Q: Which surface of the target does the binder cover? The target is an anti-anti-sigma factor from Streptomyces, perhaps only one domain of it, and the binder is a 77-residue minibinder.
Target sequence: MDRSDHWPGIGASYARGPLWVIELKGDFDHENVESVAQATALAFRMHEGPVAFDMKALTFCDSSLLNHVLRVARQRRLLLVAVPQQAMRVFELTGTCDYLEMCDSVAEAVGRAARNDG
Starting binder sequence: MPRRIKLSPKNLLRLGILLGLDDVEDPEIKKEIKEVAKEYSVEEKKEIMKELYEELGWDYEKYYKEFIKNNPDFLKN

Co-folded model of the target and the binder:
């Protein structure tokens, strides 16, 4: 595994098919936002294709996550996996859902990324 | 090439309310939010905040006070 073990709020960070997956876990707050940004920067250096945030293990998030998600989505095709209902309501209420691809599983996200590898 | 995000004026304002006006990192989105905020009256802004917090199930009085404390110019036009 890469250095993801040393970033709070980050689980595994890995390639799977056309996709680079970053697992988010635990509480996401102002202390974790830098870790997610560093994991994202690593993904951008290692991978030119789509990126996914796997949010299955995320237990809390604040506006720092939304801010980061939107910034990444402007730069890369981004897929969000297992978005918690709290975050989903925020995305719906701001109209940002139209710019975010959402999947129930990493396997689904891989399948979608593979279909648009042109 | 960065992808463009186009949001309605009301949705831009909601985004600014949730993130905090000074915490929006994308300079184009931040500029758009500030421009859009000038097009709404003080009362319209308060109504949008109330609707947003209610849709999220958040205590309006608590979140309104914290937002205005951190964004004192939000109600100025």
């Amino acid at each position: 595994m890469d250095r993801s073990d040393h970033w709070p709020g980050i689980g595994a960070s890995y390639a799977r098919g056309p996709l680079w997956v970053i697992e988010l876990k635990g509480d996401f707050d102002h202390e974790n936002v830098e870790s997610v940004a560093q994991a994202t920067a690593l993904a951008f250096r290692m991978h030119e294709g789509p990126v996914a945030f796997d949010m299955k293990a995320l237990t809390f998030c604040d506006s720092s996550l939304l801010n980061h998600v939107l910034r990444v989505a402007r730069q890369r095709r981004l897929l969000l996996v297992a978005v918690p209902q709290q975050a989903m309501r925020v995305f719906e209420l701001t109209g940002t859902c139209d710019y975010l691809e959402m999947c129930d599983s990493v396997a689904e996200a891989v399948g979608r990324a593979a279909r648009n590898d042109g | 090439m960065p992808r463009r995000i186009k949001l309605s004026p009301k949705n831009l304002l909601r985004l600014g309310i949730l993130l905090g006006l000074d915490d929006v990192e994308d300079p184009e989105i931040k500029k758009e939010i500030k421009e859009v905020a000038k097009e709404y009256s003080v009362e319209e802004k308060k109504e949008i905040m109330k609707e947003l917090y209610e849709e999220l199930g958040w205590d309006y009085e608590k979140y309104y006070k914290e937002f205005i404390k951190n964004n004192p110019d939000f109600l100025k036009n």

A: It covers a face built mainly from two helical stretches of the target. One runs from S63 to R74, the other from R89 to T94, with G95, T96 and Y99 close by. The greasy middle is the target's L66, L70, V90 and L93. Around it lie polar S63, N67 and T94, and positively charged R71, R74 and R89. The binder meets this face with its first loop (R3 to L7), helix 1 (N11 to L19), an acidic loop (D23 to D26) and helix 3 (L52 to L56). Everything here, structures and outcomes alike, is computed by a prediction model; no experiment has tested it.

Q: Round one is N11E, in helix 1. What does it change?

A: The binder's N11 packs against the target's T94. With E11, predicted binding is reduced, and the model no longer settles on a reliable placement, so the best design so far stays the starting one. A likely reason is that a small neutral side chain gives way to a longer, negatively charged one beside a small polar threonine.

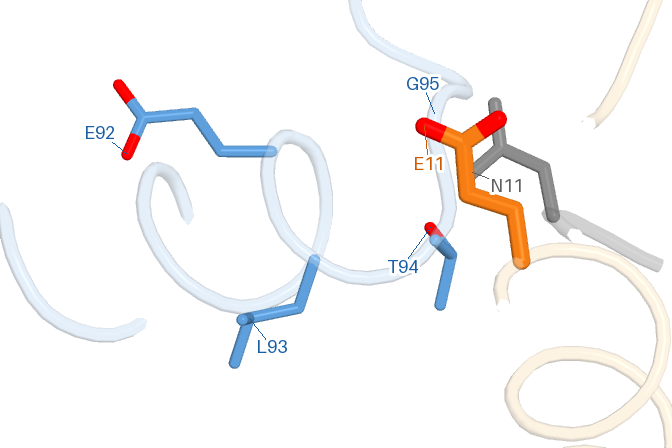
Close-up of N11E, with the old side chain in gray, the new one in orange and the target's E92, L93, T94 and G95 in blue. Here and below, any dashes link polar atoms that lie close in one sampled model; the text goes by what most predictions agree on, which may be fewer bonds.

Q: Round two is R3K, in the first loop.

A: R3 pairs backbone to backbone with the target's R74. Predicted binding is unchanged, so the substitution is not kept. K3 holds no lasting contact of its own, while the binder's L18 now packs on T94. Lysine is also long and positively charged, and the original bond did not use the side chain, which probably explains the tolerance.

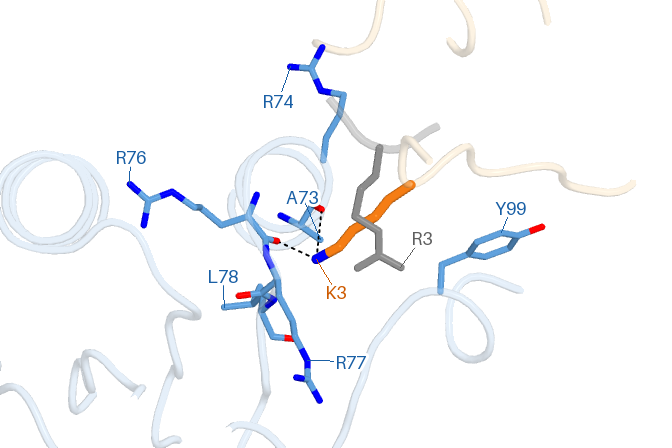
Close-up of R3K beside the target's R74, R76, R77 and Y99.

Q: Next, E28I, at helix 2. Does that charge matter?

A: E28 forms a salt bridge with the target's R74. Even so, predicted binding is about the same without it, and the best design so far stands. I28 only grazes R74, and the backbone of the binder's E25 picks up a hydrogen bond to N67. The binder's D26 also pairs with R74, so E28's charge may be partly redundant.

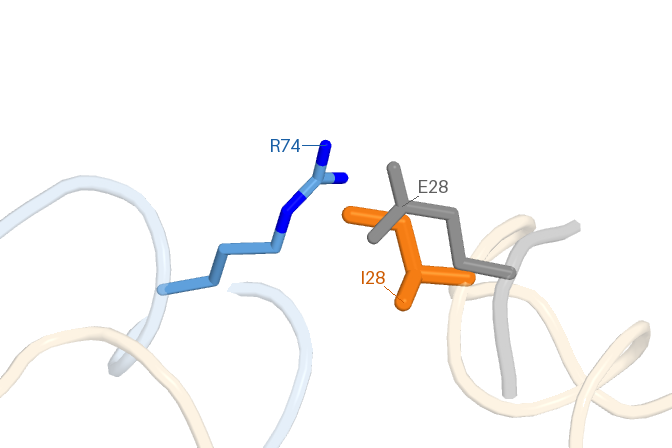
Close-up of E28I and the target's R74.

Q: Round four is L56F, in helix 3.

A: L56 packs on the target's R89, V90 and L93. The F56 version is expected to be a weaker binder, with no dependable pose, and is dropped. Phenylalanine is just as greasy but larger, so size is the likelier problem.

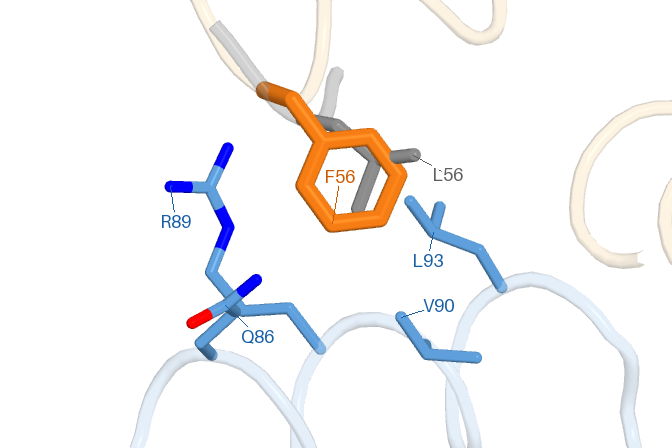
Close-up of L56F among the target's Q86, R89, V90 and L93.

Q: Round five combines three substitutions: N11T and L18Y in helix 1, and E25S in the acidic loop.

A: N11 packs on the target's T94, L18 lies near S63, V90 and T94 with little real contact, and E25 both packs on R71 and forms a salt bridge with it. The net prediction is no change, so none of the three is carried forward. T11 moves to G95 and T96, Y18 packs on S63, L66, V90 and T94, and S25 turns to N67, using its backbone to hydrogen-bond there. Gains at Y18 may offset the lost charge pair at 25, but the trio cannot be separated.

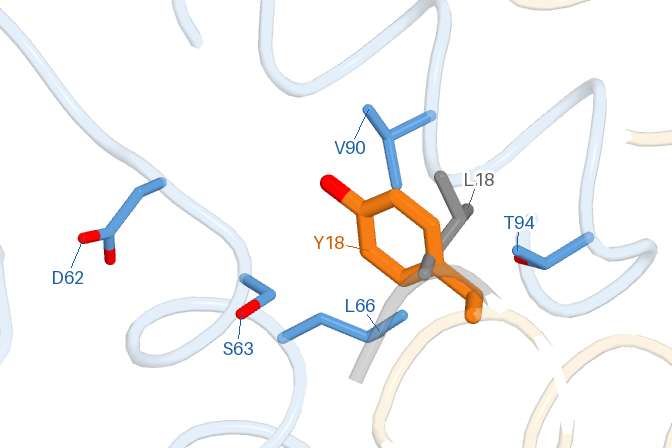
Close-up of L18Y from the triple substitution, with the target's D62, S63, L66, V90 and T94.

Q: Round six is another trio: L7F in the first loop, V24P in the acidic loop and L52R in helix 3.

A: L7 packs on the target's T96 and Y99, V24 only brushes N67, and L52 packs on L93. Together the changes make predicted binding much worse, and the model loses its confidence in the interface. The best design so far is still the starting one. Putting a charge where L52 meets a leucine is a plausible part of the trouble, but any of the three could be responsible.

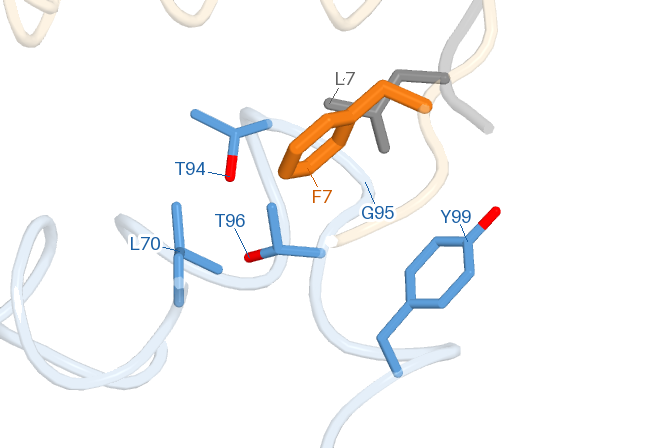
Close-up of L7F, laid onto the earlier design's pose, near the target's L70, T94, G95, T96 and Y99.

Q: Round seven is I5E, back in the first loop.

A: I5 packs on the target's R74 and Y99. An acid might be hoped to pair with R74, yet predicted binding is reduced and no trustworthy pose emerges. The substitution is set aside. Losing a greasy side chain against Y99 probably costs more than the new charge returns.

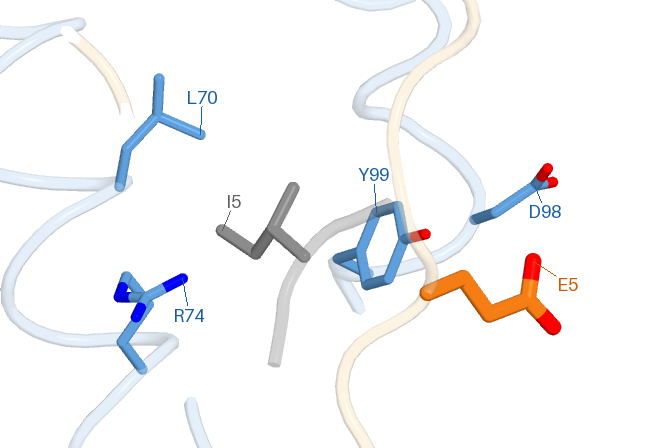
Close-up of I5E, laid onto the earlier design's pose, near the target's L70, R74, D98 and Y99.

Q: Then L56R, at the helix 3 position already tried with phenylalanine.

A: L56 is the leucine resting on the target's R89, V90 and L93. Arginine there is expected to make a far weaker binder, again without a settled pose, and L56 stays. The new side chain brings positive charge to a greasy patch that already has the positive R89 at its edge.

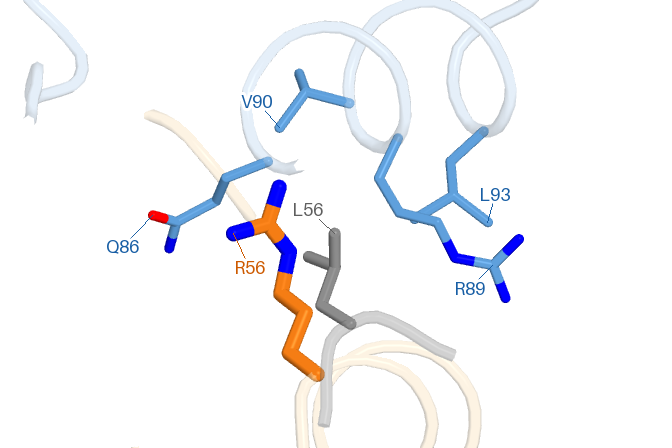
Close-up of L56R among the target's Q86, R89, V90 and L93.

Q: Round nine joins I5Y and L7I in the first loop with E55Y in helix 3.

A: I5 packs on the target's R74 and Y99, L7 on T96 and Y99, and E55 on L93. Predicted binding is greatly reduced, the placement is unreliable, and the set is rejected. Two tyrosines add bulk at separate contact points, which may be too much to fit, though no single change can be blamed.

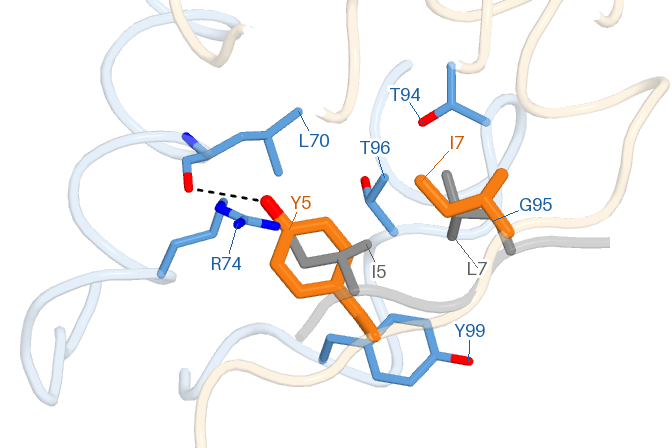
Close-up of I5Y and L7I near the target's L70, R74, T94, G95, T96 and Y99.

Q: Round ten is R3Y. Lysine made no difference at this position; what about tyrosine?

A: The R3 backbone again pairs with the backbone of the target's R74. This time predicted binding is reduced and the pose becomes uncertain, so R3 remains. Tyrosine is a bulky uncharged ring where arginine and lysine are slender and charged. That difference may matter, but the contacts do not say how.

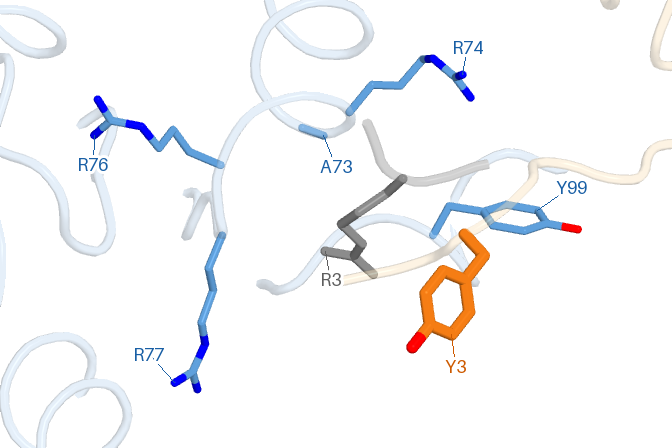
Close-up of R3Y near the target's A73, R74, R76, R77 and Y99.

Q: Next is Y40F, in a loop away from the interface.

A: Y40 has no lasting contact with the target, and neither does F40. Predicted binding is unchanged, and the best design so far keeps its tyrosine. The backbone of the binder's E25 gains a hydrogen bond to N67, without visible benefit. Removing one hydroxyl this far from the target would be expected to do little.

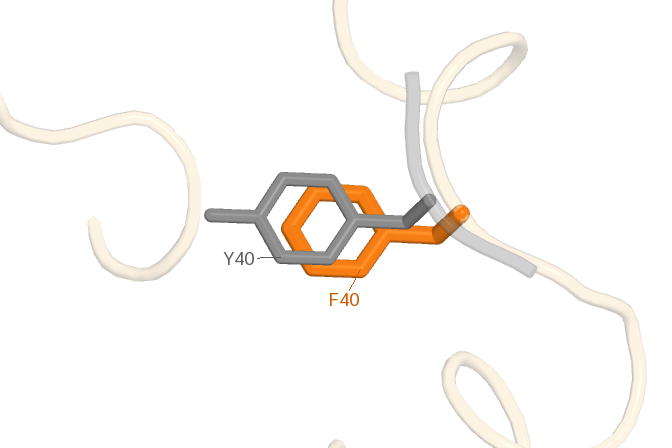
Close-up of Y40F, with no target residue near enough to be drawn.

Q: Round twelve combines R3K, R14E in helix 1 and L56F.

A: R3 makes its backbone pairing with the target's R74, the R14 side chain hydrogen-bonds to the backbone of L93, and L56 packs on R89, V90 and L93. The combination is expected to be a much weaker binder, with no credible pose, and is discarded. L56F already does harm alone and R3K does not. R14E reverses a charge and may add to the loss, but it is not isolated here.

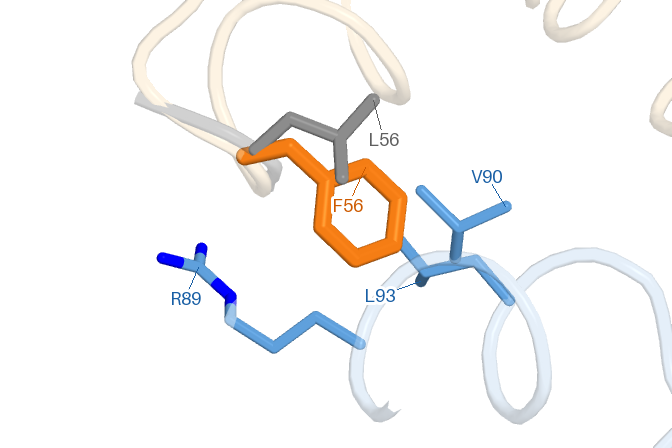
Close-up of L56F from the triple substitution, laid onto the earlier design's pose, with the target's R89, V90 and L93.

Q: Round thirteen is K6Q, in the first loop.

A: K6 uses its backbone to hydrogen-bond to the target's Y99. Q6 does the same, and predicted binding holds level, so the substitution is not adopted. Since the bond comes from the backbone, exchanging one polar side chain for another plausibly matters little.

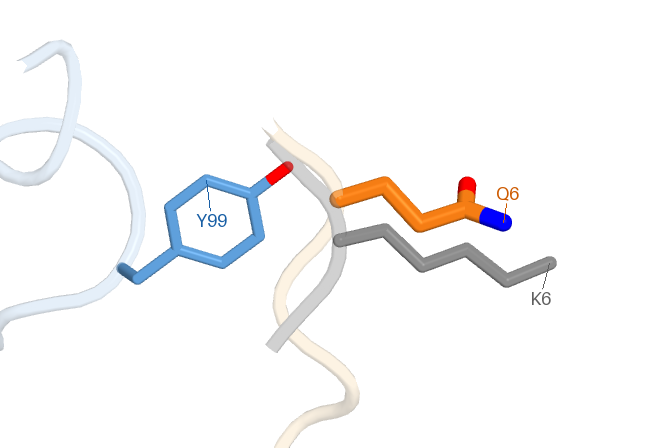
Close-up of K6Q and the target's Y99.

Q: Round fourteen takes L7Y, N11E and L56M together.

A: L7 packs on the target's T96 and Y99, N11 on T94, and L56 on R89, V90 and L93. Predicted binding falls sharply and the interface is no longer well defined, so all three are dropped. N11E is already unfavorable alone and may contribute again; the shares of L7Y and L56M remain unknown.

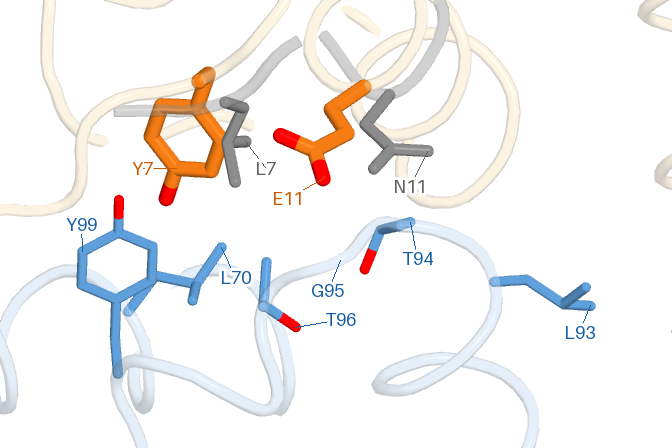
Close-up of L7Y and N11E, laid onto the earlier design's pose, near the target's L70, L93, T94, G95, T96 and Y99.

Q: Round fifteen is R4P, in the first loop.

A: R4 sits near the target's R74 and Y99 but hardly engages either. Predicted binding is improved, and R4P becomes the best design so far. P4 touches the target just as lightly. Next to it, the R3 backbone still hydrogen-bonds to R74, and the E25 backbone now bonds to N67. Removing a positive charge close to the positive R74 may help.

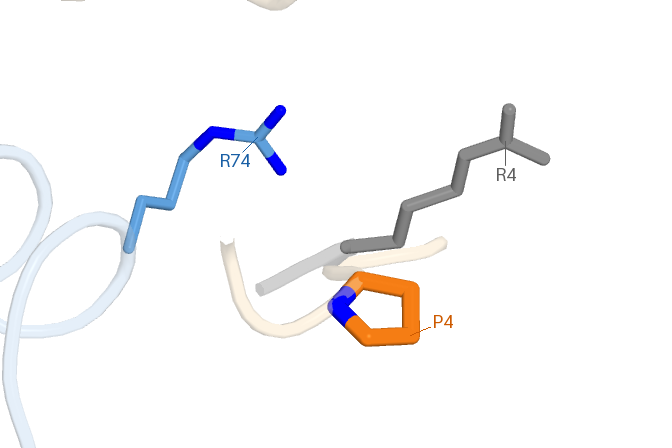
Close-up of R4P and the target's R74.

Q: With R4P in place, round sixteen is V24A, in the acidic loop.

A: V24 just grazes the target's N67. The A24 version is expected to be a stronger binder, so it is carried forward alongside R4P. A24 grazes N67 in the same way, and the listed contacts do not explain the gain. The smaller side chain may simply sit more easily in the loop.

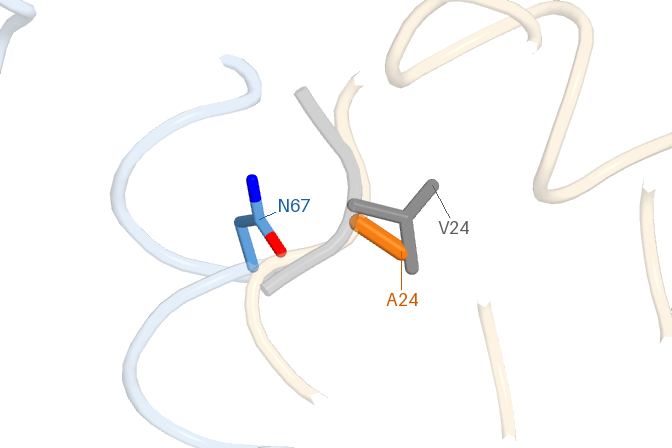
Close-up of V24A and the target's N67.

Q: On that background, round seventeen is I5L. How much can one greasy side chain differ from its isomer?

A: I5 packs on the target's R74 and Y99. Predicted binding is much reduced, and I5 is retained. L5 keeps Y99 but loses R74. Elsewhere, the R3 side chain hydrogen-bonds to the backbone of Y99, L7 reaches G95 and I29 reaches R74, while R3 leaves R76. The two side chains match in size and greasiness and differ in shape, and these contacts do not account for so large a drop.

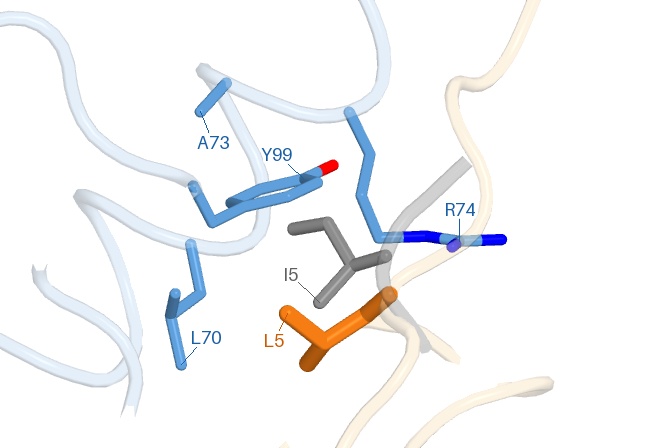
Close-up of I5L near the target's L70, A73, R74 and Y99.

Q: Round eighteen repeats I5L, now with L12W and L18Y, both in helix 1.

A: I5 packs on R74 and Y99 of the target, L12 has no steady contact with it, and L18 uses its backbone to hydrogen-bond to S63. Predicted binding is improved, and all three join R4P and V24A in the best design so far. L5 packs on Y99, W12 still makes no steady contact, and Y18 packs on S63, L66 and V90. P2 now packs on R74, and R3 bonds to Y99 through both backbone and side chain, while K6 loses its bond there. Y18's larger aromatic surface may help, but which partner makes L5 acceptable is unresolved.

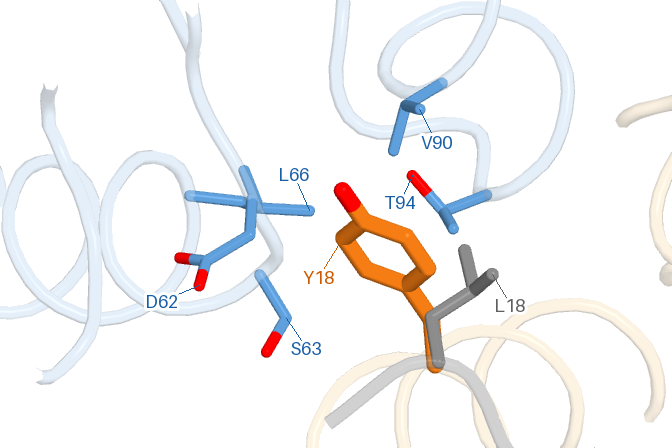
Close-up of L18Y from the triple substitution, with the target's D62, S63, L66, V90 and T94.

Q: Round nineteen is L15F, in the middle of helix 1.

A: L15 packs on the target's L66, L70 and T94. F15 touches the same three residues, yet predicted binding is far lower, and L15 stays. Around it, E25 loses a hydrogen bond to H68, E28 its packing on R74 and I29 its packing on L70. The larger ring may crowd the site and disturb its neighbors.

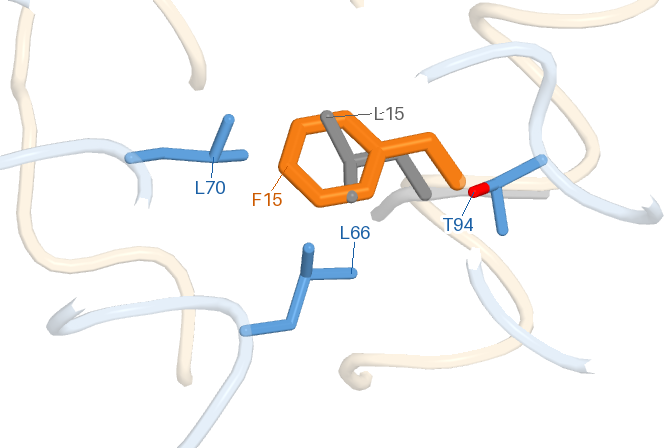
Close-up of L15F against the target's L66, L70 and T94.

Q: Which design finishes as the overall best?

A: The one from round eighteen, carrying R4P, I5L, L12W, L18Y and V24A. It is expected to be a far stronger binder than the starting design, with a confidently predicted interface.
Final binder sequence: MPRPLKLSPKNWLRLGIYLGLDDAEDPEIKKEIKEVAKEYSVEEKKEIMKELYEELGWDYEKYYKEFIKNNPDFLKN

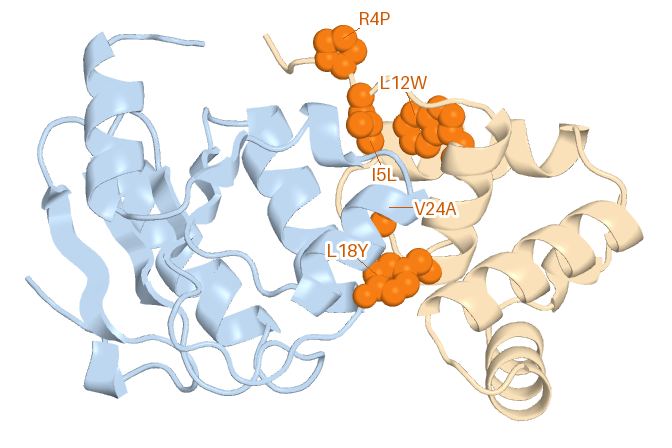
The whole final complex, with the target in pale blue, the binder in pale orange and the side chains that differ from the start as orange spheres.

Q: What does this target want from a binder?

A: The predictions favor a greasy core of modest size. Leucine at 15 meets the target's L66 and L70, and leucine at 56 meets L93; phenylalanine is unfavorable at either position, and arginine at 56 is worse still. Position 5 wants a greasy side chain against Y99, not an acid. Isoleucine serves there in the earlier designs, while leucine is favored only alongside L12W and L18Y. Tyrosine at 18 fits the patch around S63, L66 and V90, though it has only been tried in company.

Around that core, position 11 suits a small neutral side chain near T94, and glutamate is best avoided. R14 reaches the backbone of L93, and L7 and L52 also touch the target, but their replacements were tried only in combinations, so their individual weight is open. At position 3, arginine or lysine is preferred to tyrosine.

Acids at 25 and 26 face the target's R71 and R74. That match makes chemical sense, but D26 is never varied, E25S is tolerated in a trio, and E28 can lose its charge without a predicted penalty. Near the edge, proline at 4 and alanine at 24 are favored despite their slight contact, while K6 and Y40 tolerate the one change tried at each. The main things to avoid are oversized rings or charge in the leucine core, and the assumption that a substitution will behave the same way in different company.